The target is a bacterial phage N-6-adenine-methyltransferase, or possibly one domain of it, with the sequence: MQGKRERYWLTPPELYNTLDAEFHFDFDPCPHPQPEGFNSLTIPWGNMNYCNPPFRKTDGNTVGPTAFVRKAIEEQKNGNSTVLIIPAQSYINLLLEAGAELRPAGRTRFLEVDTREPLKGPSPTIIAILRGNE

The starting binder is a nanobody (VHH) of 120 residues: DVQLVESGGGLVQAGGSLGLSCAASGTISRNGLMGWYRQAPGKQREMVATSLPKDSTYYADSAKGRFTISRDNAKNTVYLQMNSLKPEDTAVYYCNYHSMVVSQPSKDYWGQGTQVTVSS

A model of the two together, with the target as the first chain:
């Protein structure tokens, strides 16, 4: 890894385009490459956010999916909606308590950021929709 | 195919002010980030200010309270008002557009830069 931000995986275009057609995203708190000095956990998000966070925090990364899920719930209280792509076995109680709508994402094969080839195997994922409080 | 053109750089006395502008041409997404970076001789390029959704802004510590970023989406233009300039603000200032394209790596687009020189 030659100083690139390799903790992110790209969403398959068909999945992203389908969701974007429904929700019309205006902010991505987990961009790749991440701009220097950019920390989406400390700033207000957009009105309709697409959040595909890094799935690992124990690989030397300081931030994992939990921080982004909690930030999305905080943004919900401020009236901002988020569509999250997260591991299917994680966060279900937290998200349901926050009023999320859950949809299956199947066995989504994310893309490797440098080659854009599907990762070797799918990871079980779920789509969680947090609609901003009125 | 995005092109960025900066303007407004120049020579200014310490304590003075300058306004920079950056016009973008080509396909620009409202969801993309626009901002300003700078690079002083012998130093790494650093973020100065970024325009975020809902007119939010994010500033490097060195810029807070002195610099103001604004964005005019109708003109595809981002501005940086720099006040209370110091000699350490001397650098080439670069406009940046960060595309946030999900199906491939987000792309950074850079202008050619504009020199800001602050004399004591």
């Amino acid at each position: 890894m030659q100083g690139k931000r390799e903790r992110y995986w790209l969403t398959p275009p068909e999945l992203y385009n389908t969701l974007d057609a429904e929700f019309h995203f205006d902010f991505d708190p987990c961009p790749h490459p991440q701009p220097e000095g950019f920390n989406s956990l400390t700033i207000p998000w957009g009105n309709m956010n697409y959040c595909n966070p890094p799935f690992r925090k124990t690989d030397g990364n300081t931030v994992g999916p939990t921080a982004f899920v909690r930030k999305a719930i905080e943004e919900q209280k401020n009236g901002n909606s988020t569509v999250l792509i997260i591991p299917a076995q994680s966060y279900i109680n937290l998200l349901l308590e926050a009023g999320a709508e859950l949809r299956p994402a199947g066995r989504t094969r994310f893309l490797e950021v440098d080659t854009r080839e599907p990762l070797k195997g799918p990871s079980p994922t779920i789509i969680a929709i947090l609609r901003g409080n009125e | 195919d995005v092109q960025l053109v900066e303007s407004g750089g120049g020579l200014v006395q310490a304590g003075g002010s300058l306004g920079l502008s950056c016009a973008a041409s080509g396909t620009i997404s409202r969801n993309g980030l626009m901002g300003w970076y700078r690079q002083a001789p012998g130093k790494q390029r650093e973020m100065v200010a970024t325009s975020l959704p809902k007119d939010s802004t994010y500033y490097a510590d060195s810029a807070k309270g002195r610099f103001t970023i604004s964005r005019d989406n109708a003109k595809n233009t981002v501005y940086l008002q720099m006040n209370s300039l110091k000699p350490e603000d001397t650098a080439v200032y670069y406009c940046n557009y960060h595309s946030m394209v999900v199906s491939q790596p987000s792309k950074d687009y850079w202008g050619q830069g504009t020199q800001v020189t602050v004399s004591s």

The site consists mainly of target loops. The binder's CDR1 lies against target Phe25, Asp26 and Phe38, while CDR2 covers Phe27, Ile43, Gly46 and Asn47 and reaches Asn80. CDR3 extends from the target loop around Pro31 and His32 to the helical Pro13 and Tyr16, and also meets Leu10 and Arg116. Numbering is sequential along each chain and follows no antibody scheme.

All structures and effects on binding are computed rather than measured, and may be mistaken. Each design is made from the best one so far, called the template, and is compared with it.

## Design 1: L33E

The CDR1 replacement L33E decreases predicted affinity. In the template, binder Leu33 rests against target Phe38. The variant cannot be placed reliably on the target, so its contacts are unknown, but a carboxylate is costly to remove from water and is probably a poor neighbour for this aromatic ring.

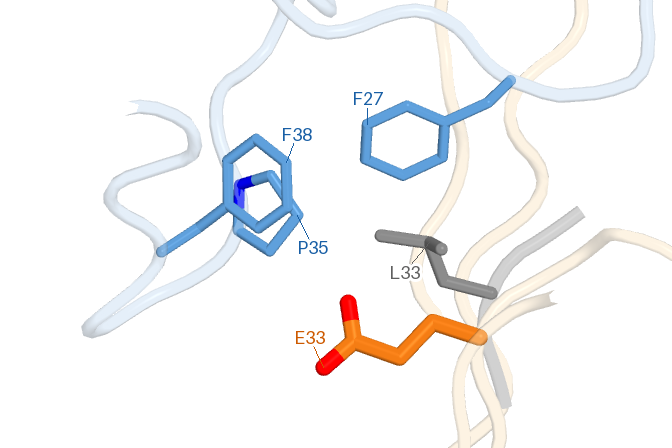
The L33E replacement beside target Phe27, Pro35 and Phe38, with the old side chain in gray, the new one in orange and target residues in blue. Each close-up shows one of several predicted models, with close polar atoms joined by dashes; some don't hold up in repeat predictions, and the text doesn't count them.

## Design 2: M100D, V102Y, S103W, S106V

When CDR3 receives M100D, V102Y, S103W and S106V together, predicted affinity decreases. Binder Met100 originally lies against target Phe27 and Pro31, Val102 against Tyr16 and Ser103 against Pro13, while Ser106 hydrogen-bonds to the His32 backbone. No dependable arrangement emerges for the variant. The large aromatics may crowd the helix, and valine lacks serine's hydroxyl, but the separate effects cannot be distinguished.

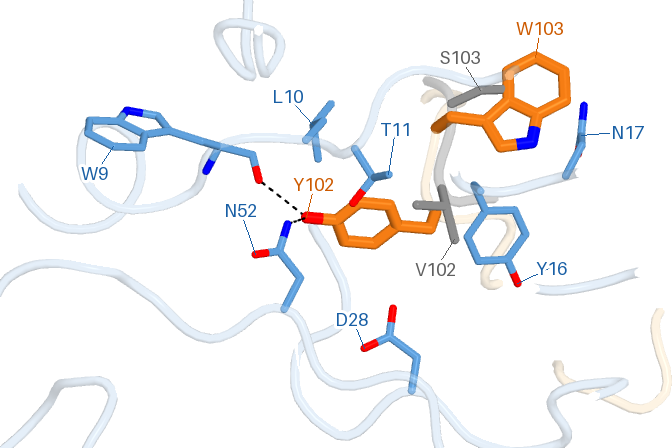
V102Y and S103W, with target residues including Leu10, Thr11, Tyr16 and Asn17.

## Design 3: P53N

Predicted affinity decreases with P53N in CDR2. The ring of binder Pro53 sits against target Phe27 and Gly46, providing a compact nonpolar surface while restricting the loop's backbone. Asparagine is more polar and flexible and may serve neither purpose, although the new complex is too uncertain to show this.

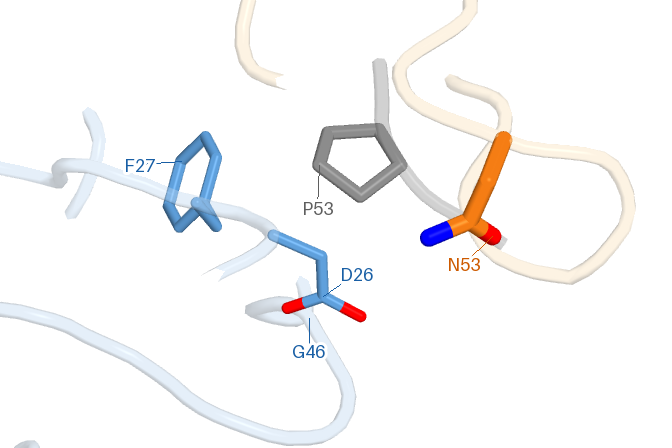
P53N beside target Asp26, Phe27 and Gly46.

## Design 4: L33R

L33R puts a positive charge in CDR1, and predicted affinity decreases. The model leaves open whether arginine keeps the leucine's contact with target Phe38. Since charges of either sign fare poorly here, the likeliest reading is that this position prefers a hydrophobic side chain.

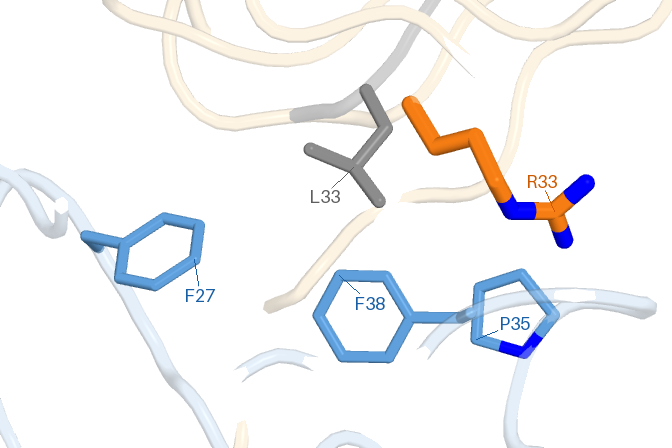
L33R with target Phe27, Pro35 and Phe38.

## Design 5: K54E

Reversing a CDR2 charge with K54E decreases predicted affinity. Binder Lys54 runs along target Gly46 and Asn47 and hydrogen-bonds to Asn47 and Asn80. The glutamate variant has no well-defined binding mode. One possibility is that added negative charge is unwelcome at a site already bearing acidic residues such as target Asp26.

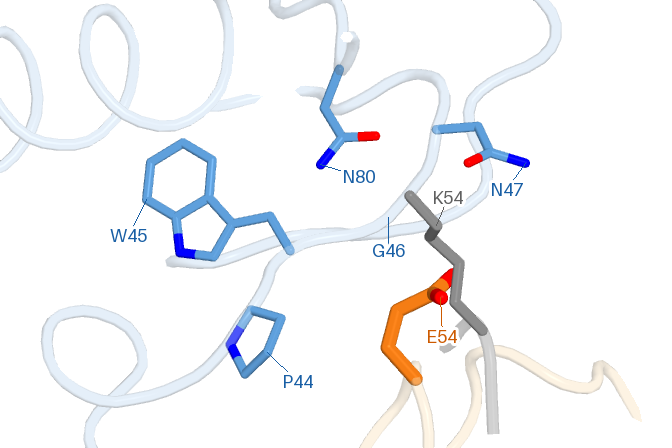
K54E beside target Pro44, Trp45, Gly46, Asn47 and Asn80.

## Design 6: S56V

With S56V, also in CDR2, predicted affinity decreases. Binder Ser56 only grazes target Pro44, and the position of the valine is uncertain, so the contacts do not explain the result. A small polar residue may simply suit this part of the loop.

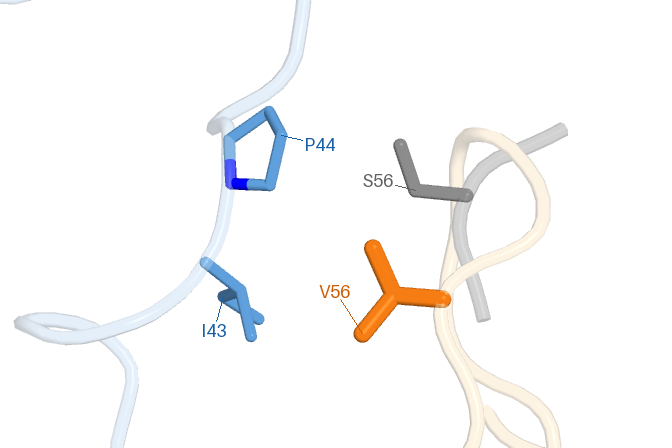
S56V next to target Ile43 and Pro44.

## Design 7: P53S, Y58A, S103D, P105G

Combining P53S and Y58A in CDR2 with S103D and P105G in CDR3 decreases predicted affinity. In the template, binder Pro53 meets target Phe27 and Gly46, Tyr58 meets Ile43, Ser103 meets Pro13, and Pro105 meets Leu10 and Arg116. The variant's placement is unresolved. Removing the prolines and an aromatic ring plausibly costs both rigidity and packing surface, though no single replacement can be blamed.

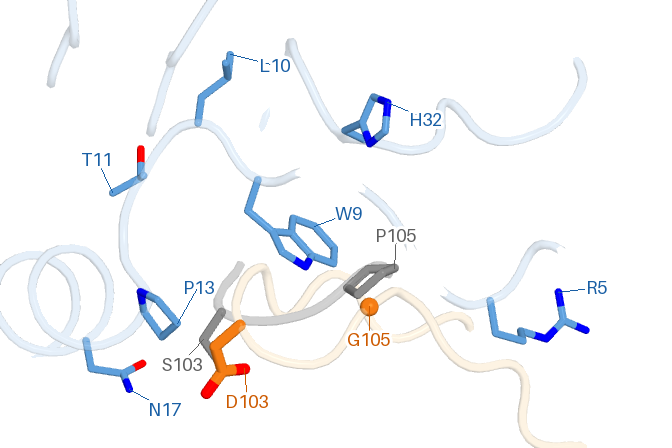
S103D and P105G, with target residues including Leu10, Thr11, Pro13 and His32.

## Design 8: K54N, S56Y, Y58G, S106D

This design carries K54N, S56Y, Y58G and S106D, and its predicted affinity decreases. The replacements affect the CDR2 face that lies along target Ile43 to Asn47, and the CDR3 serine that bonds to target His32. Glycine leaves no side chain to cover Ile43, and aspartate cannot donate a hydrogen bond as serine does. Either could matter, but there is no trustworthy structure to consult.

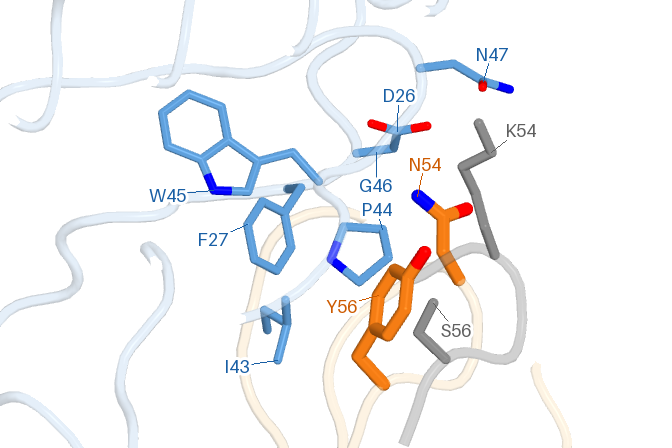
K54N and S56Y, with target residues including Ile43, Pro44, Trp45 and Asn47.

## Design 9: V102G

The CDR3 replacement V102G increases predicted affinity greatly. Binder Val102 presses its side chain against target Tyr16, whereas Gly102 hydrogen-bonds to that residue through its backbone. In CDR1, binder Asn31 also gains hydrogen bonds to the backbone and side chain of target Asp26, along with contact with Phe27. Removing the branched side chain probably lets CDR3 approach more closely and the neighbouring loop settle. This design becomes the template.

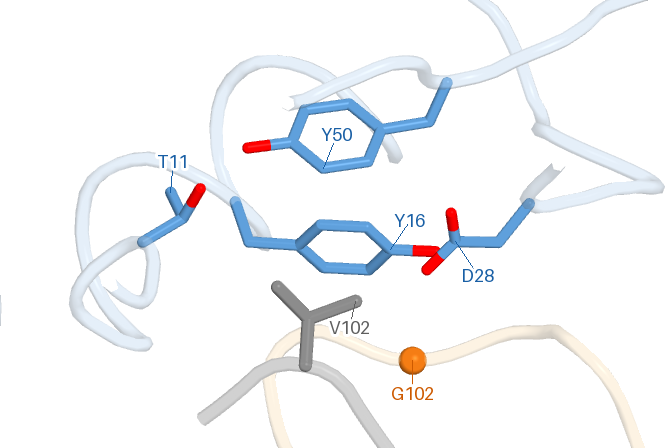
V102G among target Thr11, Tyr16, Asp28 and Tyr50.

## Design 10: L33D, Y58F, G102V, S103N

With L33D, Y58F, G102V and S103N, predicted affinity decreases sharply. In the new template, binder Leu33 touches target Pro35 and Phe38, Tyr58 touches Gly37, and Gly102 and Ser103 both engage Tyr16. The variant's contacts cannot be assigned with confidence. It undoes the favourable glycine replacement and again puts a charge at position 33, so earlier designs make these the likely causes, without clearing the other two.

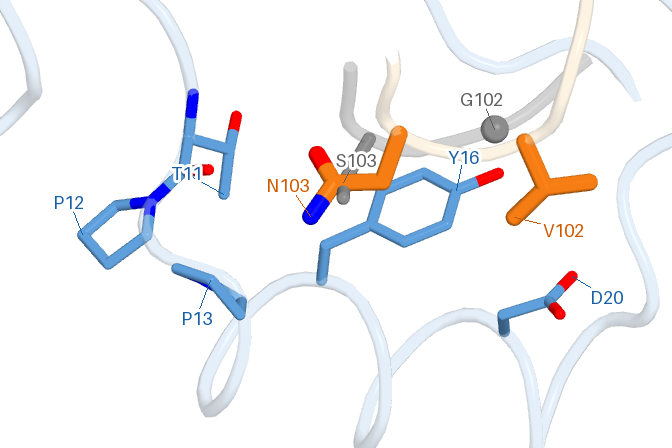
S103N and G102V beside target Thr11, Pro12, Pro13, Tyr16 and Asp20.

## Design 11: S56R

Introducing S56R into CDR2 decreases predicted affinity. Where binder Ser56 only brushes target Ile43 and Pro44, arginine lies along Pro44 and Trp45 and hydrogen-bonds to the Trp45 backbone. The binder also moves: its framework Tyr37 gains a hydrogen bond to the backbone of target Glu36, its Arg45 forms a salt bridge with that glutamate, and its Tyr58 meets target Ile43.

Binder Asn31, however, loses its hold on target Asp26 and Phe27. That loss may outweigh the gains, suggesting that a side chain can make attractive local contacts at the expense of the overall fit.

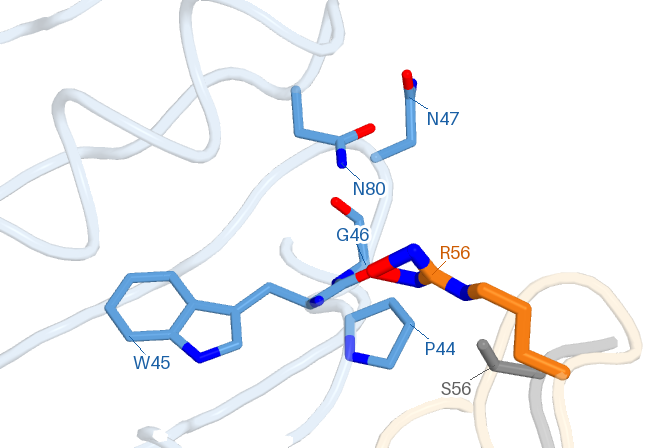
S56R with target Pro44, Trp45, Gly46, Asn47 and Asn80, the old binder overlaid on the new pose.

## Design 12: S106T

S106T in CDR3 leaves predicted affinity essentially unchanged. In this template, binder Ser106 makes only glancing contact with target Pro31, His32 and Pro33. Thr106 forms a backbone-to-backbone hydrogen bond with His32, and binder Val101 gains contact with target Phe25. The extra methyl group appears to be tolerated without clear benefit, and the template keeps serine.

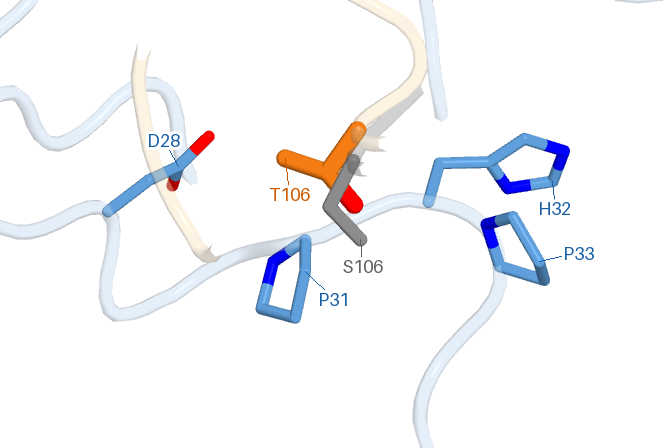
S106T beside target Asp28, Pro31, His32 and Pro33.

## Design 13: K54G

After K54G removes a CDR2 side chain, predicted affinity stays about the same. Binder Lys54 here rests on target Pro44 and hydrogen-bonds to Asn80 and the Trp45 backbone, whereas glycine scarcely reaches Pro44. Binder Pro53 takes over from Leu52 against target Ile43, and binder Asn31 loses its bond to the side chain of target Asp26. The lysine's bonds may be worth little overall, or a more flexible loop may compensate. The replacement is not carried forward.

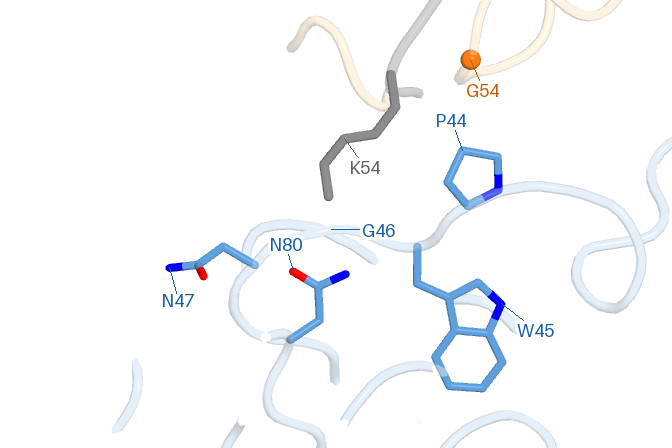
K54G with target Pro44, Trp45, Gly46, Asn47 and Asn80.

## Design 14: K54N

Made on its own, K54N decreases predicted affinity. Asparagine keeps the hydrogen bond to the backbone of target Trp45 but gives up Pro44 and Asn80. Elsewhere, binder Gln104 gains a bond to the backbone of target Thr11, and binder Asn31 loses contact with target Phe27. Because glycine is tolerated, the absence of lysine cannot be the whole explanation. The change at Phe27 may contribute, but the contacts do not settle the matter.

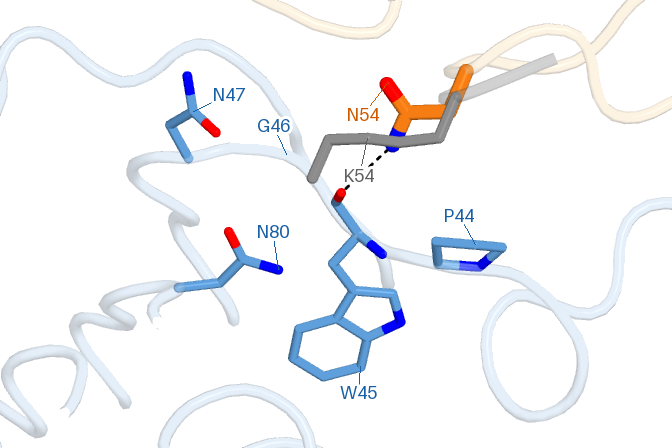
K54N alongside target Pro44, Trp45, Gly46, Asn47 and Asn80.

## Design 15: N31V

With N31V in CDR1, predicted affinity increases. Binder Asn31 hydrogen-bonds to target Asp26 and touches Phe27, while valine fits against the whole stretch from Phe25 to Asp28. The binder shifts, and its Arg30 gains a salt bridge with target Asp20, contact with His24 and a hydrogen bond to the Phe25 backbone.

In exchange, binder Leu33 leaves target Pro35, and binder Lys54 leaves target Pro44 and Trp45. Broader packing and the newly engaged arginine seem to more than repay these losses. This design, carrying V102G and N31V, becomes the template.

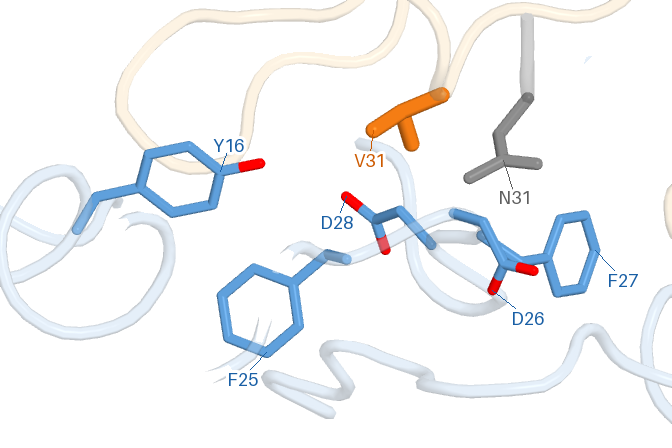
N31V with target Tyr16, Phe25, Asp26, Phe27 and Asp28, the old binder overlaid on the new pose.

## Design 16: S29F, G32N, M100S, V101F

Together, S29F and G32N in CDR1 and M100S and V101F in CDR3 increase predicted affinity. Binder Met100 lies against target Asp28 and Pro31, whereas Ser100 gives up Pro31 and adds a hydrogen bond to Asp28, a natural partner for a hydroxyl. Binder Val101 touches target Tyr16, but Phe101 has no persistent target contact, nor do positions 29 and 32 before or after.

Binder Arg30 and His98 lose their bonds to the backbones of target Phe25 and Pro33, respectively, and binder Ser103 leaves target Tyr16. The serine's new bond is the most visible explanation for the gain, but the other replacements may shape the loops, and none is tested alone. All four are kept.

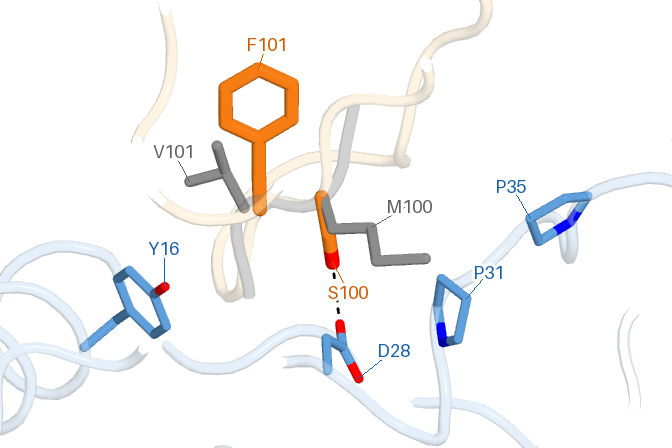
M100S and V101F beside target Tyr16, Asp28, Pro31 and Pro35.

## The resulting binder and the target's preferences

Design 16 is the best overall, with the sequence: DVQLVESGGGLVQAGGSLGLSCAASGTIFRVNLMGWYRQAPGKQREMVATSLPKDSTYYADSAKGRFTISRDNAKNTVYLQMNSLKPEDTAVYYCNYHSSFGSQPSKDYWGQGTQVTVSS

It differs from the start by S29F, N31V, G32N, M100S, V101F and V102G. Its predicted affinity is far higher, and its interface is modelled with moderate confidence.

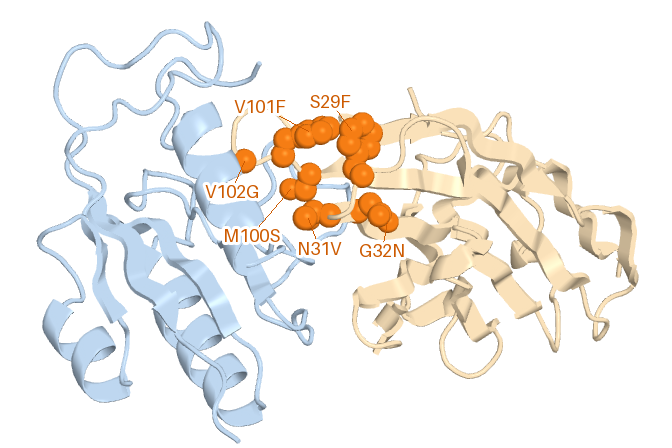
The whole final complex, with the target in pale blue, the binder in pale orange and the side chains that differ from the start as orange spheres.

The predictions favour a nonpolar centre, with binder Val31, Leu33 and Pro53 gathered around target Phe27, Leu33 also covering Phe38, and binder Leu52 and Tyr58 against target Ile43. Binder Arg30 and framework Arg45 pair with target Asp20 and Glu36, although neither arginine is tested by replacement.

In CDR3, the predictions favour small residues that let the backbone approach. The clearest case is binder Gly102, which in the final complex bonds to the backbone of target Thr11. Hydroxyl-bearing residues appear to suit position 106, beside target His32, and position 100, beside target Asp28, though the latter rests on a combined change.

The predictions argue against charge at binder position 33, asparagine at 53, glutamate or asparagine at 54, and valine or arginine in place of Ser56. Bulk at 102 is also disfavoured. Overall, they favour compact side chains that keep CDR1 seated on target Phe25 to Asp28 while CDR3 lies close against the surface.